Minibinder design against bacterial exodeoxyribonuclease III

Target, exodeoxyribonuclease III: MKIVTWNVNSIRTRLERLQSWIASDAPDIVCLQELKCQDSEYPTDEIGALGYHSAIFGQRTYNGVAIISKFPIVDIQRGFPDGWDDAQARLIAGTIGNWRVVSVYVPNGGEMNSDKYQYKLEWLDHFLLYLKTECTPQQPIILCGDYNVAADELDVANLSAWENTSLYNPEVCGRLQHLRDWGLTDMVRKHHPGGRIYTWWDYRQLAFPKNDGLRIDHILASQPLADLSLGARVVRDQRKGVKPSDHAPVEATFDNA

Starting binder: MSEERFKEMLIYLDEGADWYAEKALEVRTEEELERLLNGSAYNALDILEYYGVIPKGSRPAYR

Co-folded model of the target and the binder:
């Protein structure tokens, strides 16, 4: 089983790149973030022509999450089921075989102490509530996405640039740790315990050629799936070339279950 | 400069330009526009300096 997460920074802008890469890599499941289109604008025919089923939760202009799979997707959940009045398209979950798969786009948070930052903290608290009320760490569940949080200093190339920002500070790192403490293992960190590996590089300031990146895209798996994991990697080559996303895909492989 | 490095330079110039063009849609004041345009110009000059098109230290002071 090969699962990928990728913030595409517009599915329509990245469609050709996605089609080409999927044809060669042949992942079983892809979790997508930042679709930047409504459900009606999603390239349904083009993704279907690749042999993938789609579960989609889009909105106009911003955000949007999807799961695409070689296998049928059932029991689709869009957003948190807890009664919180949040309209942003940032979470979709589906069942594929016996796996529960979740694609998430955590709020960026913007400036520290802003309304956007407070929304990020609140969103993360609802995400932990979702795990505690709708999930169990003994089930095969995997939560993939753009978490917009670097977990520790290994995930930040330039600490002085990112300390005390919405992407790396004690409050957001603590919330990410609470998700892991619930019963999730970070697939990239499990397979690369000391690695300085990044998933995002700013389009500006020569961040990519200087490797001034962050690791903010994560694949978090429950123990039943983590025990089956064979490897994980960042597909850095997808950050190269003409009109890439500013995020690279993250891939994890699992023994057949 | 090799052809490969020249193509890389053009890719990064394009990435920066696209980023600043998207941010320009959010500008509401002349002051915001001036900062955005200065940022765009500074980013381009950094790239040219990194690839050796202009000498190190050639950049004007950024305001």
């Amino acid at each position: 089983m090969k699962i990928v997460t990728w913030n595409v920074n517009s599915i329509r802008t990245r469609l050709e790149r996605l089609q080409s890469w999927i044809a060669s890599d042949a992942p079983d499941i892809v979790c997508l973030q930042e679709l930047k289109c409504q459900d009606s604008e999603y390239p349904t025919d083009e993704i279907g022509a690749l042999g993938y089923h789609s579960a989609i939760f889009g909105q106009r202009t911003y955000n949007g999450v999807a799961i695409i799979s070689k296998f049928p997707i059932v029991d689709i959940q869009r957003g948190f089921p807890d009664g919180w009045d949040d309209a942003q398209a940032r979470l979709i979950a589906g069942t594929i075989g016996n796996w529960r798969v979740v694609s998430v786009y955590v709020p960026n948070g913007g400036e520290m102490n802003s309304d956007k930052y407070q929304y990020k903290l609140e969103w993360l608290d609802h995400f932990l509530l979702y795990l505690k009320t709708e999930c169990t760490p003994q089930q095969p569940i995997i939560l993939c996405g753009d978490y917009n949080v670097a977990a520790d200093e290994l995930d930040v190339a330039n600490l002085s640039a990112w300390e005390n920002t919405s992407l790396y500070n004690p409050e957001v790192c603590g919330r990410l740790q609470h998700l892991r403490d619930w019963g999730l293992t970070d697939m990239v960190r499990k397979h690369h315990p000391g690695g300085r590996i990044y998933t995002w590089w700013d389009y500006r300031q020569l961040a990519f050629p200087k490797n001034d990146g962050l690791r903010i895209d994560h694949i978090l798996a429950s123990q039943p799936l983590a025990d089956l994991s064979l490897g994980a990697r960042v597909v850095r080559d997808q950050r190269k070339g003409v009109k890439p996303s500013d995020h690279a895909p993250v891939e994890a492989t699992f023994d057949n279950a | 400069m090799s052809e490969e490095r020249f193509k890389e330079m053009l890719i990064y110039l394009d990435e920066g330009a696209d980023w600043y063009a998207e941010k320009a849609l959010e500008v509401r004041t002349e002051e915001e526009l001036e900062r955005l345009l200065n940022g765009s110009a500074y980013n381009a000059l950094d790239i040219l300096e990194y690839y050796g098109v202009i000498p190190k230290g050639s950049r004007p002071a950024y305001r």

All structures and binding effects described here come from computation, not experiment.

Step 1. The binder mutations p.Tyr12His and p.Tyr50Asp together give a predicted loss against the starting design. Tyr12, in helix 1, rests on target Phe208 and Pro209, and Tyr50, in helix 2, on target Leu206 and Lys210. The variant cannot be placed reliably on the target. Smaller, more polar side chains probably cover this largely nonpolar patch poorly, though either mutation could be responsible.

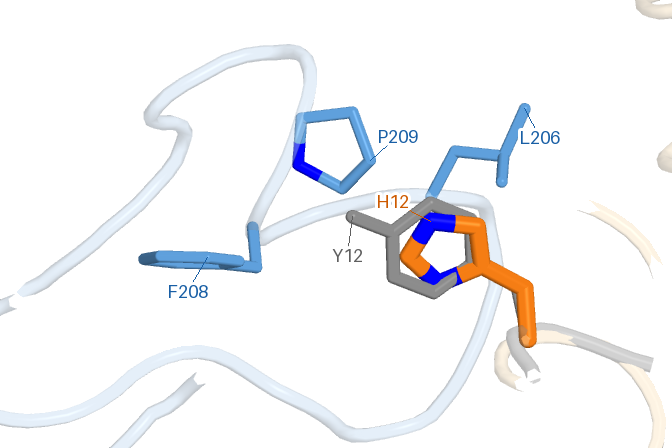
Close-up of p.Tyr12His by target Leu206, Phe208 and Pro209, with the old side chain gray, the new one orange and target residues blue. In every panel, a dashed line is a polar contact in that particular model; only those that persist from model to model count as bonds in the text.

Step 2. With p.Glu15Phe, the binder is predicted to bind much more weakly. Glu15, in helix 1, lies against target Tyr203 and Pro244 and forms a salt bridge with target Arg239. The variant's binding position is uncertain. Phenylalanine has no polar group to offer the arginine, and its ring may be too bulky for the site.

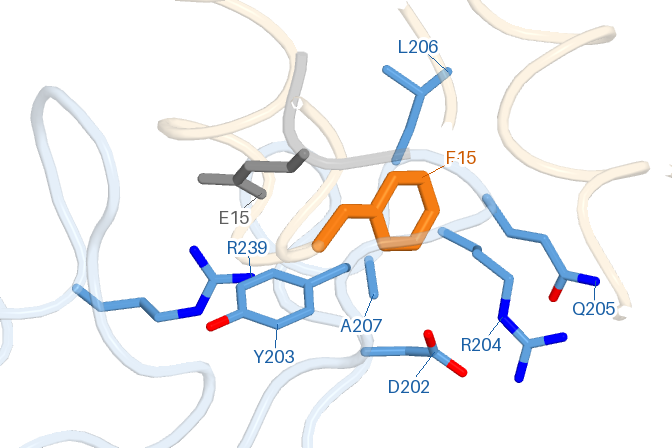
p.Glu15Phe overlaid on the earlier design's pose, near target Tyr203, Arg204 and Arg239.

Step 3. Pairing p.Trp19Tyr with p.Ile47Leu brings a predicted loss. In helix 1, Trp19 sits against target Tyr203 and Arg204, while Ile47 in helix 2 meets target Leu206. Both mutations are conservative, yet no dependable model of the complex emerges. Side-chain shape may matter at one of these sites, but this step cannot show which.

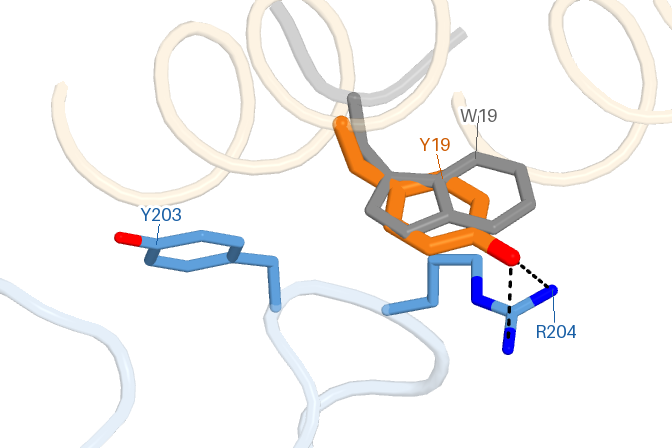
p.Trp19Tyr beside target Tyr203 and Arg204.

Step 4. A binder carrying p.Ile11Thr and p.Gly16Ser, both in helix 1, is predicted to bind more weakly. Ile11 lies on target Gly241, and Gly16 only grazes target Tyr203. The variant has no well-defined placement. Threonine may reach the target loop less well, or serine may crowd a spot where glycine leaves room.

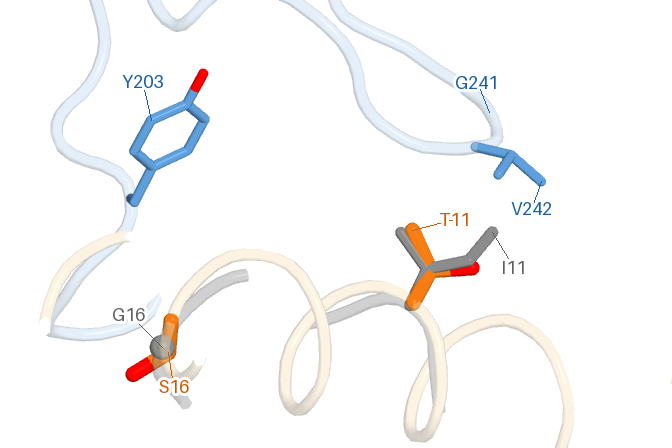
p.Ile11Thr and p.Gly16Ser near target Tyr203, Gly241 and Val242.

Step 5. The helix 2 mutations p.Asp46Trp and p.Tyr50Trp leave predicted binding about the same. Asp46 only brushes target Leu206, whereas Trp46 lies against target Gln205. Trp50 keeps the tyrosine's contacts with target Leu206 and Lys210, and binder Tyr12 now reaches that leucine too. Another aromatic ring seems acceptable at position 50, but the added bulk brings no net benefit, and the starting design stays.

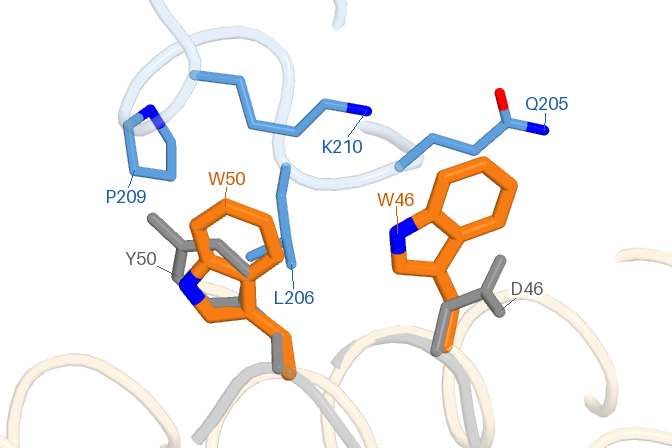
p.Asp46Trp and p.Tyr50Trp with target Gln205, Leu206, Pro209 and Lys210.

Step 6. The single mutation p.Glu15Gln gives a predicted gain. Glutamine keeps the contacts with target Tyr203 and Pro244, and a hydrogen bond to target Arg239 replaces the salt bridge. Binder Tyr12 also picks up target Leu206. Taken with step 2, this suggests that the site suits a slender polar side chain, and a neutral amide may cost less to shield from water than a carboxylate. This variant becomes the best design so far.

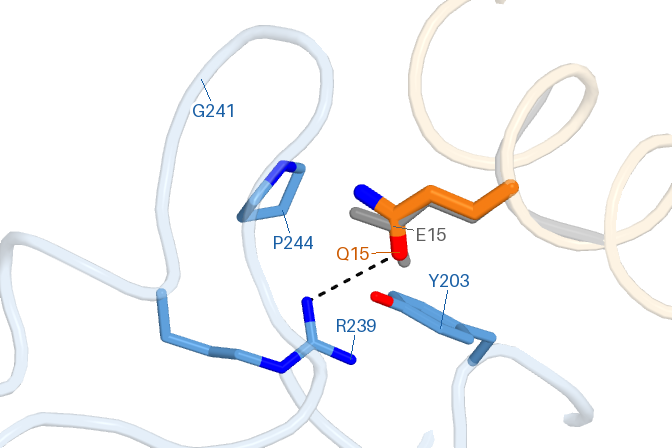
p.Glu15Gln among target Tyr203, Arg239, Gly241 and Pro244.

Step 7. Introducing p.Ile47Gly and p.Tyr51Asn in helix 2 causes a large predicted loss. Ile47 presses on target Leu206, which Tyr51 contacts only lightly. How the variant would sit on the target is unclear. Glycine removes a hydrophobic side chain and tends to destabilize helices, making it a plausible cause, although the asparagine may contribute.

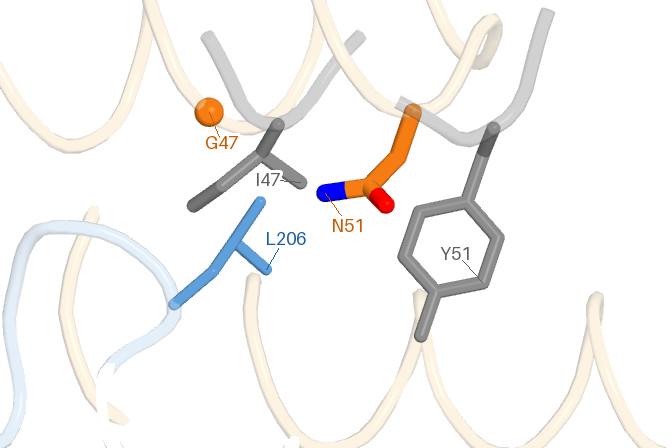
p.Ile47Gly and p.Tyr51Asn overlaid on the earlier design's pose, next to target Leu206.

Step 8. On its own, p.Ile11Tyr yields a binder predicted to bind far more weakly. In the best design so far, Ile11 nestles against target Gly241 and Val242. The tyrosine variant finds no convincing position on the target. The helix probably passes too close to this loop to accommodate a large, rigid ring.

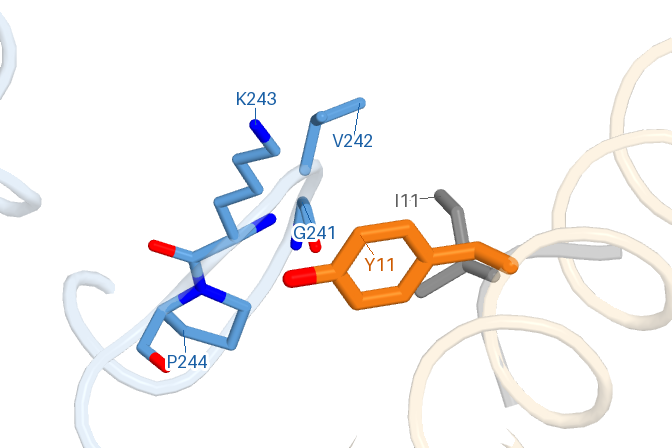
p.Ile11Tyr overlaid on the earlier design's pose, by target Gly241, Val242, Lys243 and Pro244.

Step 9. Combining p.Tyr12His, p.Tyr50Asp and p.Tyr51Phe results in a large predicted loss. Beforehand, Tyr12 covers target Leu206 and Pro209, Tyr50 leans on the same leucine, and Tyr51 just skims it. As in step 1, the modelled complex is unreliable. The repeated pair again points to a need for nonpolar cover here, while the effect of Phe51 cannot be separated out.

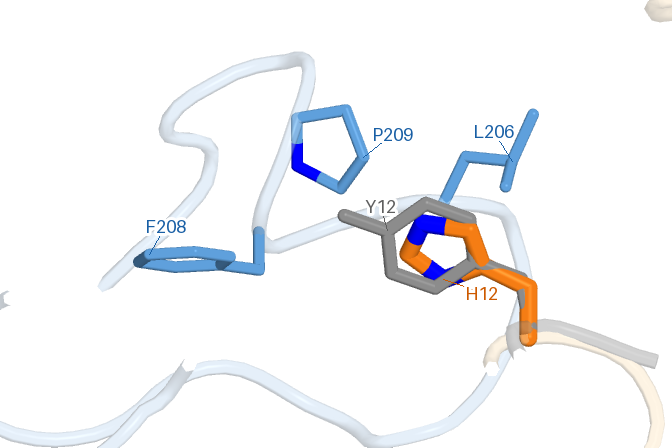
p.Tyr12His with target Leu206, Phe208 and Pro209.

Step 10. With p.Ile11Glu, p.Tyr12Leu and p.Trp19Tyr, all in helix 1, the binder is predicted to bind more tightly. Glu11 stays on target Gly241 and hydrogen-bonds to its backbone, giving up the isoleucine's contact with target Val242. Leu12 keeps target Pro209 but not Leu206, while binder Tyr50 extends onto target Pro209 and Lys210. Tyr19 preserves the packing on target Tyr203 and Arg204 and adds a hydrogen bond to that arginine.

No single mutation can take the credit, and all three are carried forward. Since Tyr19 is tolerated here, the predicted loss in step 3 may stem from Leu47, though the background differs.

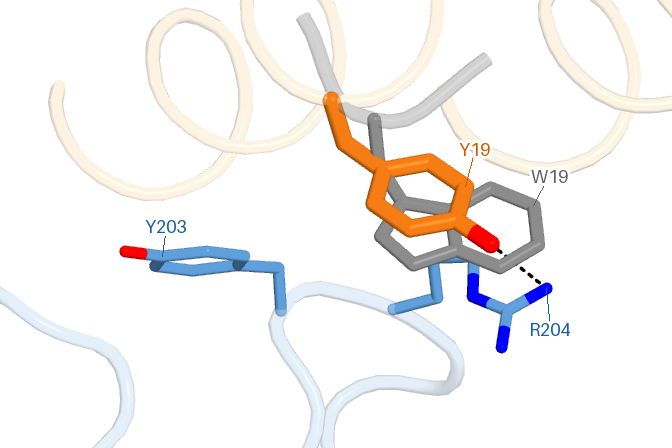
p.Trp19Tyr against target Tyr203 and Arg204.

Step 11. A large predicted loss follows from p.Glu22Met with p.Ile47Thr. In the best design so far, Glu22 of helix 1 forms a salt bridge with target Lys36, and Ile47 rests on target Leu206. The variant's orientation is unresolved. Methionine cannot pair with the lysine's charge, and threonine offers the leucine less hydrophobic surface, so either could account for the result.

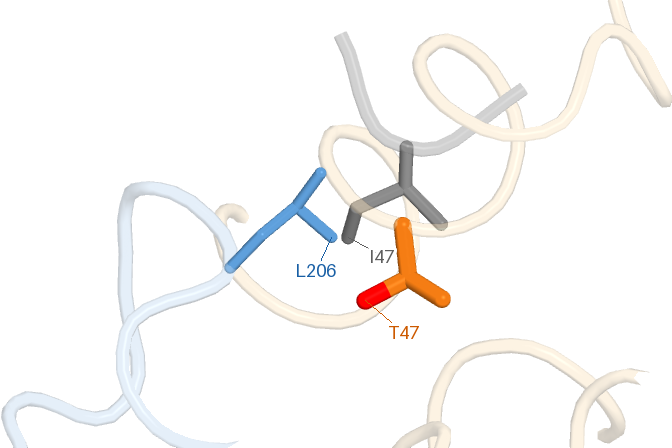
p.Ile47Thr next to target Leu206.

Step 12. The combination of p.Tyr20Gln, p.Asp46Ile and p.Tyr50Val is predicted to bind much more weakly. Tyr20, in helix 1, lies along target Arg204, whereas Gln20 makes no lasting contact. Ile46 meets target Leu206 more fully than the aspartate does, but Val50 retains only that leucine and loses target Pro209 and Lys210. The hydrogen bond from binder Glu11 to the target Gly241 backbone also disappears. Losing the two broad rings probably outweighs the new packing.

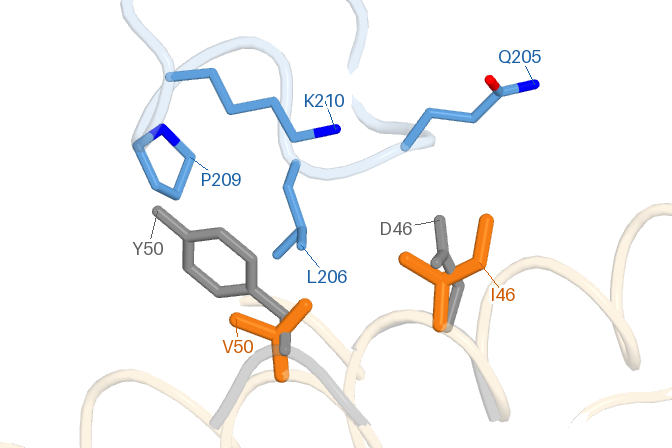
p.Asp46Ile and p.Tyr50Val near target Gln205, Leu206, Pro209 and Lys210.

Step 13. Predicted binding is essentially unchanged by p.Tyr19Phe. Phenylalanine sits against target Tyr203 and Arg204 as tyrosine does, but lacks the hydroxyl that hydrogen-bonds to the arginine. The ring therefore appears to matter more than this bond. Tyr19 is retained.

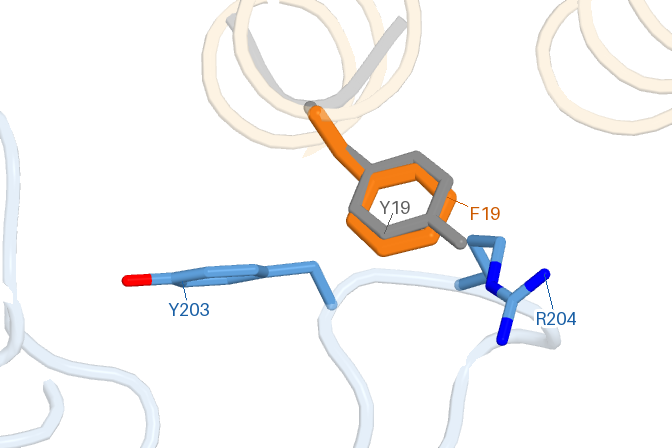
p.Tyr19Phe beside target Tyr203 and Arg204.

Step 14. Together, p.Lys7Arg and p.Gly39Glu produce a predicted gain. Position 7, in helix 1, has no persistent target contact with either side chain. In helix 2, Gly39 has none either, and Glu39 only grazes target Arg204. Meanwhile, binder Glu11 loses its hydrogen bond to the target Gly241 backbone. These contacts do not explain the outcome, although glutamate could steady the helix or attract the arginine from a distance. Both mutations join the best design so far.

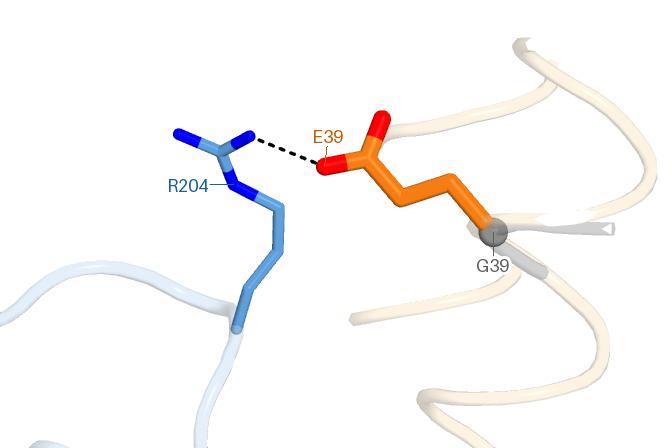
p.Gly39Glu near target Arg204.

Step 15. Adding p.Asp46Glu and p.Ala61Leu makes no appreciable difference to predicted binding. The longer Glu46 settles against target Leu206, which the aspartate barely reaches, but binder Asn43 no longer rests on target Arg204. Position 61, in a loop, makes no steady target contact before or after. The added and lost packing may offset each other, and neither mutation is kept.

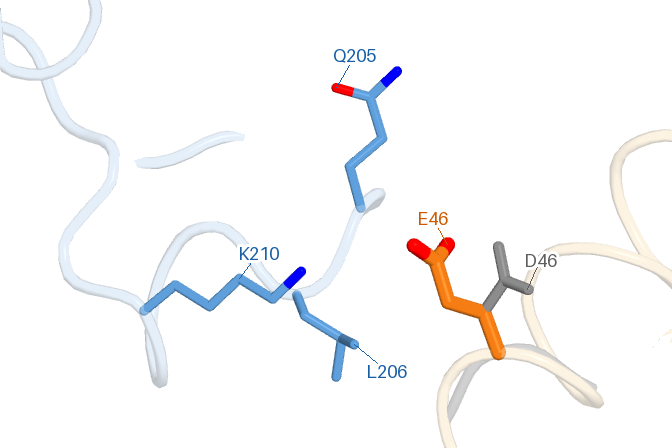
p.Asp46Glu with target Gln205, Leu206 and Lys210.

The best design overall comes from step 14 and carries p.Lys7Arg, p.Ile11Glu, p.Tyr12Leu, p.Glu15Gln, p.Trp19Tyr and p.Gly39Glu. It is predicted to bind far more tightly than the starting design, and its interface is modelled with confidence.

Final binder: MSEERFREMLELLDQGADYYAEKALEVRTEEELERLLNESAYNALDILEYYGVIPKGSRPAYR

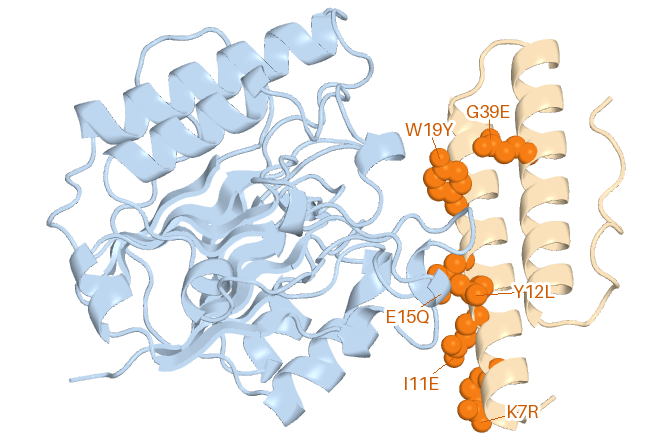
The whole final complex, with the target pale blue, the binder pale orange and side chains that differ from the start shown as orange spheres.

On this target, the predictions favor two binder helices that engage a mostly loop-built surface, spanning target Tyr203 to Lys210 and Arg239 to Pro244. The clearest single-mutation evidence is in helix 1. Binder position 15 favors glutamine, slim enough to lie against target Tyr203 and Pro244 and able to hydrogen-bond to target Arg239. Position 11 accepts isoleucine or glutamate against target Gly241, and the glutamate's backbone hydrogen bond seems dispensable. Phenylalanine at 15 and tyrosine at 11 are best avoided.

Aromatic rings appear to suit binder positions 19 and 20 beside target Arg204, with tyrosine and phenylalanine about equal at 19. Binder Asp14 and Asp18 form salt bridges with target Lys243, and binder Asn43 hydrogen-bonds to the backbone of target Gln205, although none of the three is tested by mutation.

Around target Leu206, Pro209 and Lys210, the predictions favor hydrophobic cover: leucine or tyrosine at binder position 12, isoleucine at 47, and a large aromatic ring at 50. Every replacement of Ile47, even by leucine, accompanies a predicted loss, as do histidine at 12 and aspartate or valine at 50, though always alongside other mutations. Extra packing from position 46 shows no predicted benefit in the combinations tried.